Mutating a helical minibinder against a DUF3859 domain

A tyrosine on a β-strand, flanked in sequence by glutamines, was the landmark of the site studied here. It belonged to the target, a DUF3859 domain-containing protein from the PVC group of bacteria. No binding was measured, and every structure and effect described is a prediction.

Target sequence: MAKKPIVSLKNYGIYSKWNSQSKEIPELIKYTDIIPAELEIEFGYILHIQKAKGSLIKFIIDHPPFTNDSDEIAPPFEGQQYIQSNDYYFFLGDTLWAPLEDKIGKWRLRSYIDKEIIADKTLIIESKSDE

Starting binder, 94 residues: MREFLKSLIDRLAEVFEDPEMPFSEKVERVAEVVRELREVIPEGLKEDLEGIERKIEEVRELVRKGEATEDEMDDLILEALNLVVYLYQNAMRR

Modelled complex:
């Protein structure tokens, strides 16, 4: 008997380096929706999701226009993942890479379960001032 | 390749969702999918697949002893599902 999932936005901002080969989620370094444009900075959000083991998370990241390896404007980043426990922490985010200039702007991170939006957070990548 | 990976996802989802299937059958259905996945698994994910194969052996032993739990079976199925979903998403991108 699956009841409606319980979802909360635990935090967002700048995180320690994410390891794609590990199940561990990154640690929050700074709670902020303004992210400086720095190489290898890790940003995103963490959701706490309860009572949803076996459900499928679908996610999308809308980003500023930059070109992919095929010299086309990169589409939004999309993916999905099955929730592996009834007390689950989910990180969605990205790491900045060169060039930084075309990554500046709004990054909108959305997550869904069963077509219902469970998170919708916009983070702003800003150029560093050199004044 | 996308159709093949989608079929593996569908088969694992059916195993996960079936409350009437005995654990001995569930673990063998997962093993079947994993054997087929091995034929197409890229080198960089072979360790992930080997981890699932070891877990299959562990769960088989628990089933034989009558000690397997629903949580242990579900953990195995969901781990396999997430690996195939990852490959499916990469195939759809390029």

The binder met the site mainly through helix 4, with Leu78, Leu81, Asn82 and Val85 gathered around the target's Tyr82. Nearby, the binder's Asp71 and Asp75 formed salt bridges with the target's Lys53. Each variant was made from the template, meaning the best design so far, and compared with it. Mutations always refer to binder positions.

(1) D75Q/E79L/V85Y altered three residues of helix 4. Asp75 had paired with the target's Lys53, Glu79 had grazed its Lys23 and Gln84, and Val85 had rested on its Gln80 and Tyr82. In the presence of these mutations, predicted binding was diminished. No reliable complex emerged. The lost charge at 75 or the bulky ring at 85 could have been responsible, but their effects were not separated.

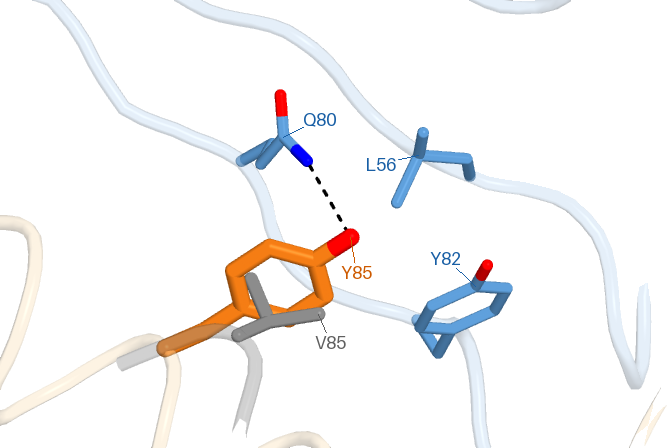
V85Y beside target Leu56, Gln80 and Tyr82, with the old side chain gray, the new one orange and the target's residues blue. Dashes in these pictures mark polar contacts in a single prediction; the text goes by what most predictions agree on, which may be fewer bonds.

(2) I9V/L78E/R93L combined mutations in helices 1 and 4. Ile9 and Arg93 had only brushed the target's Tyr82 and Phe77, respectively, whereas Leu78 had nestled among its Lys53, Gly54, Tyr82 and Gln84. The predicted effect was a much looser hold on the target, and the binder's position became uncertain. L78E was the likeliest cause, since a carboxylate is costly to withdraw from water into a tightly packed site, although it was not tested alone.

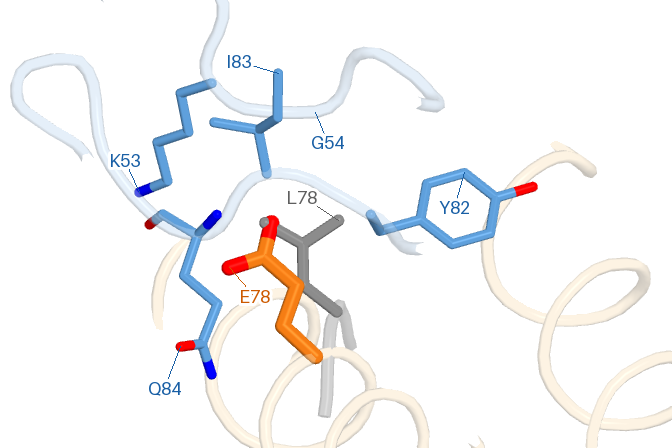
L78E among target Lys53, Gly54, Tyr82, Ile83 and Gln84.

(3) L81I replaced a helix 4 leucine that lay against the target's Tyr82. In this variant, modelled recognition of the target was poorer than in the template, with no dependable docking arrangement. Isoleucine matches leucine in size and is also nonpolar, but it branches next to the backbone and suits a helix less well. The tyrosine contact therefore seemed to depend on side-chain shape.

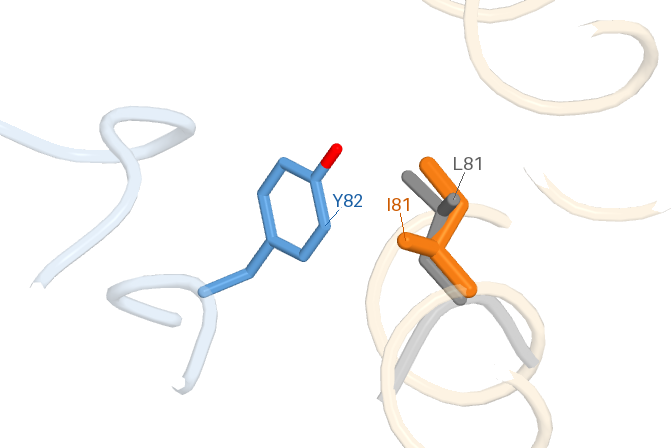
L81I near target Tyr82, with the variant overlaid on the template's pose.

(4) D74E lengthened an acidic side chain of helix 4 that had just reached the target's Lys53. All told, the variant was predicted to bind about as well as the template and was not retained. Glu74 did form a salt bridge with the lysine. With the binder's Asp71 and Asp75 already serving that charge, another partner perhaps had little to add.

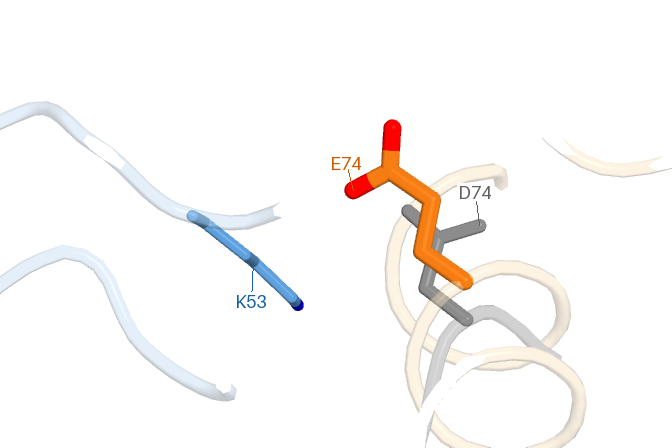
D74E beside target Lys53.

(5) D75R/L78A/L81I changed the aspartate paired with the target's Lys53 and both leucines lying on its Tyr82. With these mutations present, computed binding was greatly diminished, and no convincing complex was found. Each was a plausible liability: arginine set a positive charge near the lysine, alanine removed most of a well-packed side chain, and L81I had already been unfavorable alone.

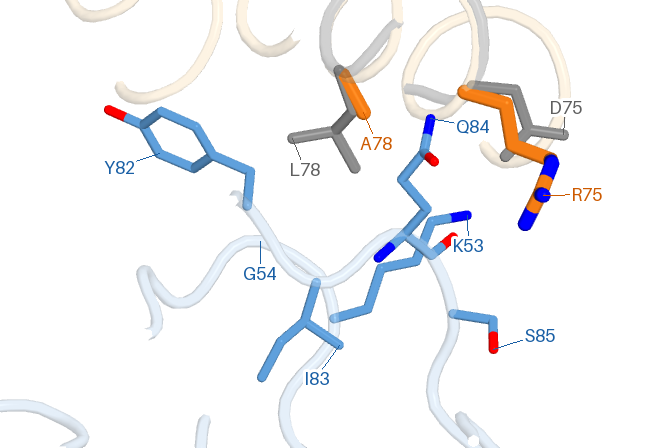
L78A and D75R near target Lys53, Gly54, Tyr82 and Gln84, with the variant overlaid on the template's pose.

(6) E79F put an aromatic ring in place of the helix 4 glutamate that skimmed the target's Lys23 and Gln84. The change tightened the binder's predicted hold, and this variant became the template. Phe79 itself made only a glancing contact with Gln84, but the backbone of the binder's Asp75 gained a hydrogen bond to that glutamine. The benefit may have been indirect, through a small adjustment of the helix, since the ring's own contact hardly explained it.

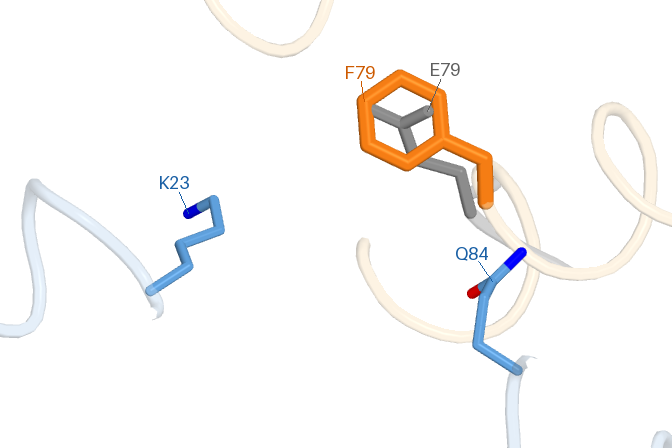
E79F beside target Lys23 and Gln84.

(7) E70Q neutralized a helix 4 glutamate that had no persistent contact with the target. In the E70Q variant, predicted recognition was roughly equal to that of the template, which was kept. The glutamine also stayed clear of the target, suggesting that this charge lay too far away to matter.

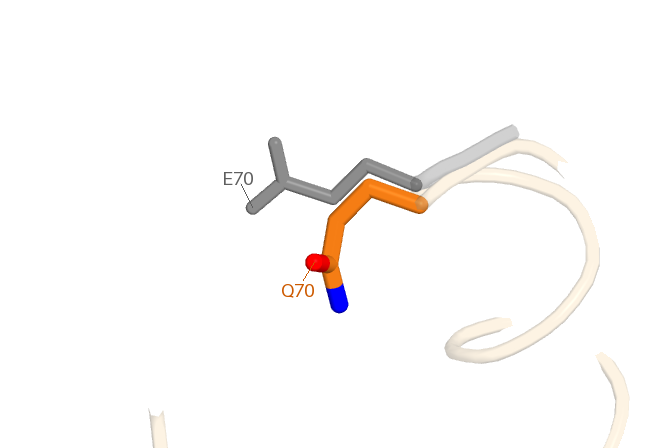
E70Q, with no target residue close enough to be drawn.

(8) F16N/D48K/L78Q touched three helices. Phe16 of helix 1 had covered the target's Gly54, Asp48 of helix 3 had lain at the fringe of its Lys23, and Leu78 had sat between its Lys53 and Tyr82. Altogether, the variant was expected to bind far more weakly, and it could not be placed reliably. Exchanging two nonpolar contacts for amides probably weakened the packing around Gly54, though repulsion between the new lysine and the target's Lys23 could also have contributed.

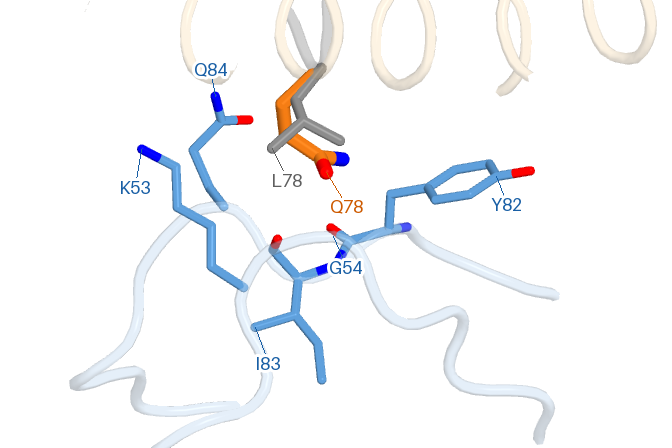
L78Q near target Lys53, Gly54, Tyr82 and Gln84, with the variant overlaid on the template's pose.

(9) L81M introduced an unbranched side chain where leucine had leaned on the target's Tyr82. In its presence, modelled binding appeared diminished, even though Met81 still lay against the ring. Methionine is more flexible than leucine and may have fitted less snugly. Together with L81I, this suggested that nonpolar character alone was insufficient here.

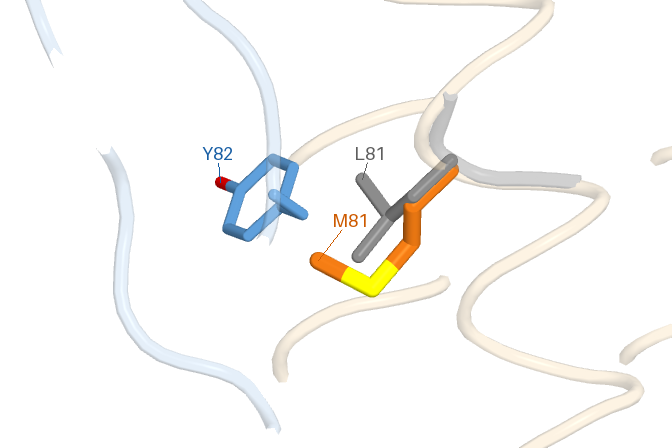
L81M beside target Tyr82.

(10) D48E extended the helix 3 aspartate that lightly touched the target's Lys23. The predicted hold was neither appreciably tighter nor looser, and the template stood. Glu48 still only grazed the lysine, while the binder's Gln89 lost its packing against the target's Gln80. The extra methylene group apparently did not bring the charges into a useful pairing.

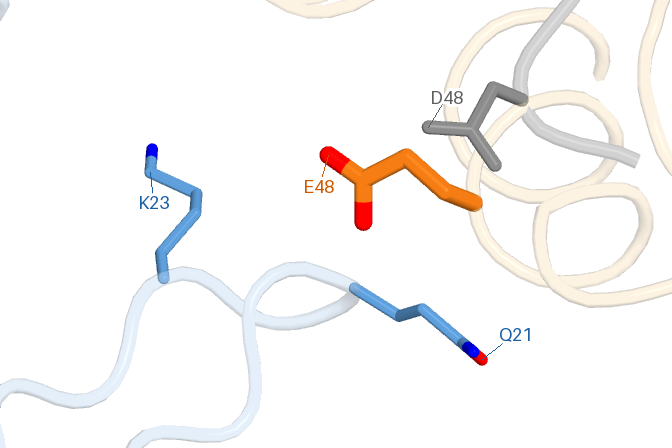
D48E near target Gln21 and Lys23.

(11) D75A removed the carboxylate from Asp75, which formed a salt bridge with the target's Lys53 and, through its backbone, a hydrogen bond with Gln84. In this variant, computed recognition was far poorer than in the template, and no credible complex remained. Alanine favors helices and keeps the same backbone groups, so the loss pointed to the acidic side chain. The binder's Asp71 evidently could not compensate.

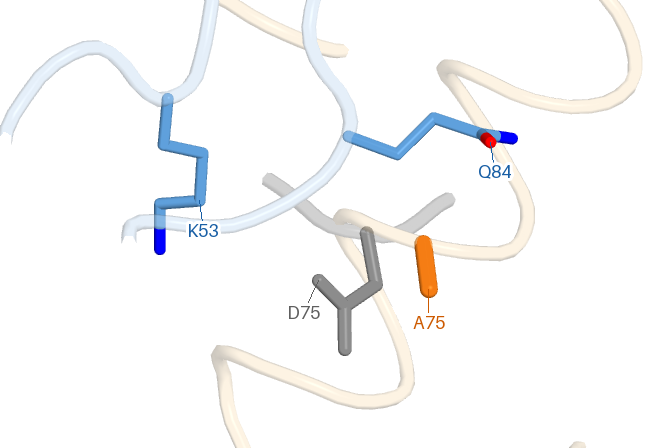
D75A near target Lys53 and Gln84.

(12) D75P placed proline at the same position, opposite the target's Lys53 and Gln84. Overall, the variant was predicted to bind much more weakly, again without a well-defined pose. Proline removed the charge and, lacking an amide hydrogen, may also have distorted helix 4. The result with alanine suggested that losing the carboxylate was enough.

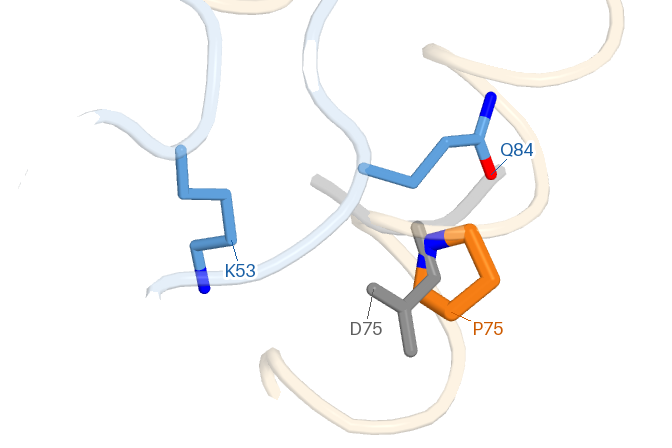
D75P near target Lys53 and Gln84.

(13) F16T/L78M/V85M replaced the phenylalanine over the target's Gly54, the leucine touching its Lys53, Gly54, Tyr82 and Gln84, and the valine on its Gln80 and Tyr82. With the three mutations, predicted binding was diminished, and the binder shifted. Thr16 lost contact, Met78 kept only Tyr82 and Gln84, and Met85 retained the valine's partners. The binder's Asp71 salt bridge and Asp75 backbone hydrogen bond also disappeared. Farther along helix 4, Arg93 engaged the target's Phe77 and Asp94, and the binder's Arg94 met its Trp97. These gains seemingly failed to offset the losses around Lys53 and Gly54.

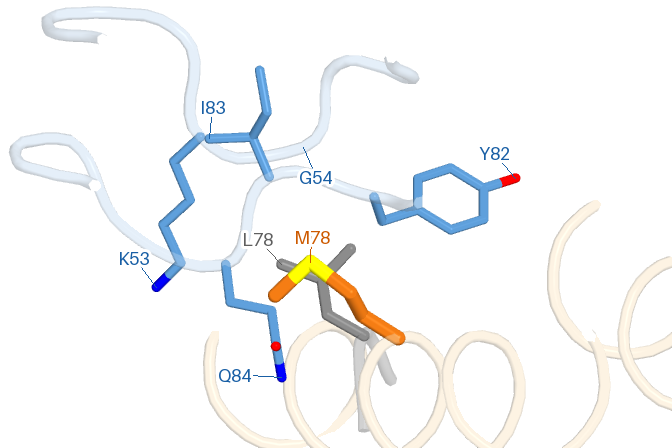
L78M among target Lys53, Gly54, Tyr82, Ile83 and Gln84.

(14) D74N converted the aspartate at the edge of the target's Lys53 into a neutral amide of similar size. The change loosened the modelled hold. Asn74 made no lasting contact, the binder moved, and its Asp71 lost the salt bridge to Lys53. Since glutamate had been tolerated here, negative charge at 74 probably helped keep the lysine beside the binder's acidic cluster, even without a direct bridge.

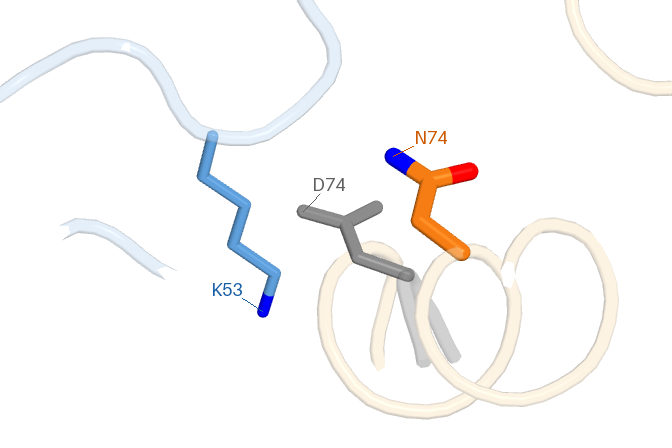
D74N near target Lys53.

(15) I9M/N82L/Y88T changed two peripheral residues and a central one. Ile9 had brushed the target's Tyr82, and Tyr88 its Gln80. The binder's Asn82 had packed against Tyr82 and made hydrogen bonds to that residue's backbone and to Gln84. In this variant, predicted recognition fell below that of the template. The binder shifted, leaving Leu82 against the target's Gln81 and Gln84, Met9 grazing Gln80, and Thr88 out of contact. The backbone hydrogen bond to Gln84 passed from the binder's Asp75 to its Leu78. Leucine's inability to satisfy the strand's polar backbone was a likely cause, though N82L was not isolated.

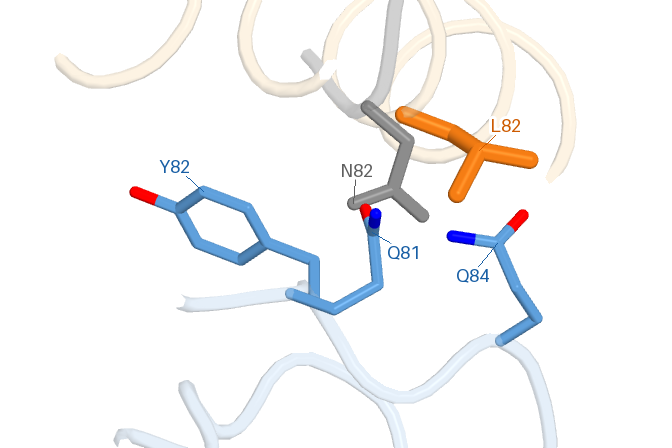
N82L beside target Gln81, Tyr82 and Gln84.

(16) F16W enlarged the helix 1 ring that lay on the target's Gly54. All told, the variant was expected to bind far more weakly, and its placement was unreliable. Glycine has no side chain and lets a flat ring approach the backbone closely. The larger indole may have overfilled that space or disturbed the binder's own helix packing.

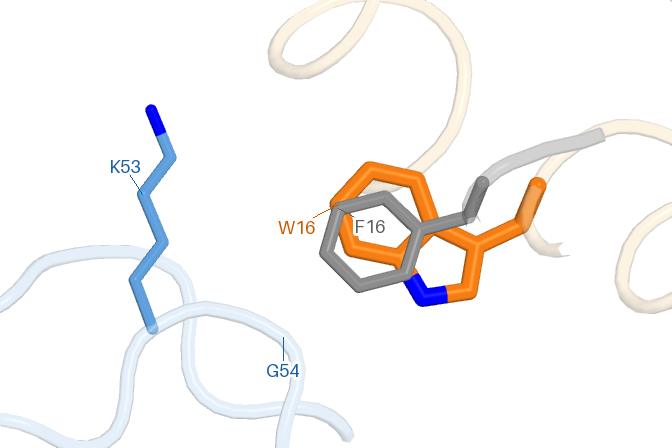
F16W near target Lys53 and Gly54.

(17) G51E/V85L/Q89M altered helices 3 and 4. Gly51 had made no regular contact, and Val85 had lain on the target's Gln80 and Tyr82. Gln89, in the starting complex, had packed on the target's Gly79 and Gln80 and made a hydrogen bond to the latter's backbone. In the presence of these mutations, predicted binding was greatly enhanced, and the variant became the template. Glu51 formed a salt bridge with the target's Lys23, Leu85 kept the valine's partners, and Met89 lay against the target's Phe59, Phe77 and Gly79. The binder settled into a new position, giving up the Asp75 backbone hydrogen bond. Its Phe16 now also reached Tyr82, and its Arg93 packed on Phe77 and paired with the target's Asp94. Covering an aromatic patch and adding charge pairs probably both helped, but no single mutation could be credited.

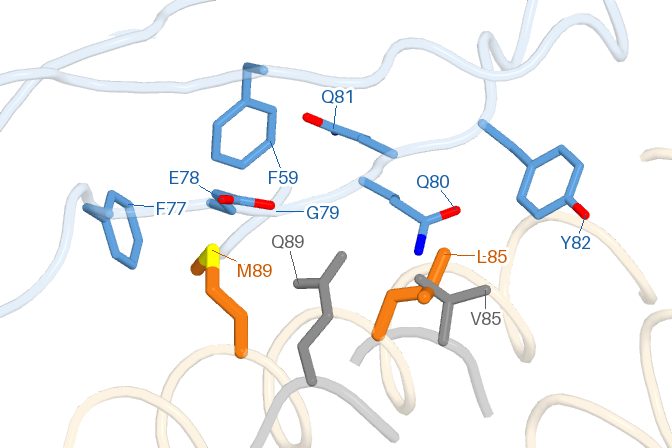
Q89M and V85L near target Phe59, Phe77, Gly79, Gln80 and Tyr82.

(18) R93F replaced the arginine near the end of helix 4, which now lay along the target's Phe77 and bridged to its Asp94. The computed effect was a looser hold. Phe93 packed against the target's Phe77 and Glu78 but could not form the salt bridge. Arginine seemed better suited because it offered both a surface for the ring and a charge for the aspartate.

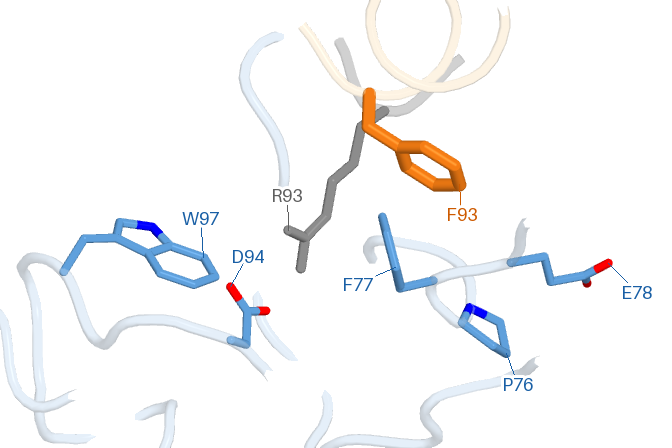
R93F near target Phe77, Glu78, Asp94 and Trp97.

(19) D48N neutralized the helix 3 aspartate, which by now only skimmed the target's Gln21. In the D48N variant, predicted recognition was about equal to that of the template, and the mutation was not kept. Asn48 made no sustained contact, and the binder's Leu78 no longer packed on the target's Gly54. As with D48E, the result suggested that this position contributed little.

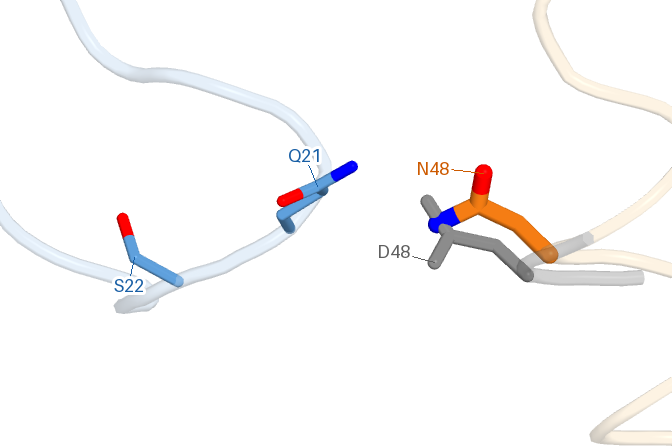
D48N near target Gln21 and Ser22.

The best design overall was variant 17, which carried G51E/E79F/V85L/Q89M. Its interface was modelled with confidence, and it was predicted to bind far better than the starting binder.

Final sequence: MREFLKSLIDRLAEVFEDPEMPFSEKVERVAEVVRELREVIPEGLKEDLEEIERKIEEVRELVRKGEATEDEMDDLILFALNLVLYLYMNAMRR

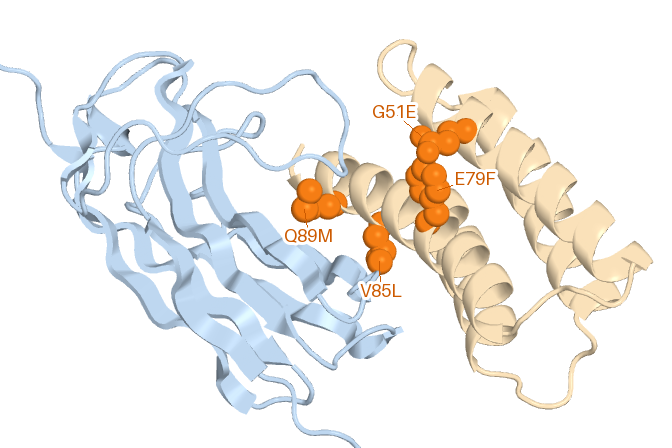
The final complex, with the target pale blue, the binder pale orange and the side chains that differ from the start shown as orange spheres.

The predictions favored a closely fitted nonpolar surface around the target's Tyr82 and Gly54, supplied by the binder's Phe16, Leu78, Leu81 and Leu85. Within it, the binder's Asn82 provided hydrogen bonds to the Tyr82 backbone and to Gln84. Met89 extended the surface to the target's Phe59 and Phe77, and phenylalanine was preferred to glutamate at binder position 79. Around this core, the predictions favored complementary charges: acids at binder positions 71, 74 and especially 75 for the target's Lys53, Glu51 for its Lys23, and Arg93 for its Asp94. Support for Glu51, Leu85 and Met89 came only from their combination.

The changes to avoid, by the same predictions, were removing the charge at binder position 74, 75 or 93, enlarging Phe16 to tryptophan, and exchanging Leu81 even for isoleucine or methionine. Replacements of Leu78 or Asn82 also fared poorly, although always alongside other mutations. Conservative changes at 48 and 70 made little difference, and an additional salt bridge to Lys53 brought no predicted gain.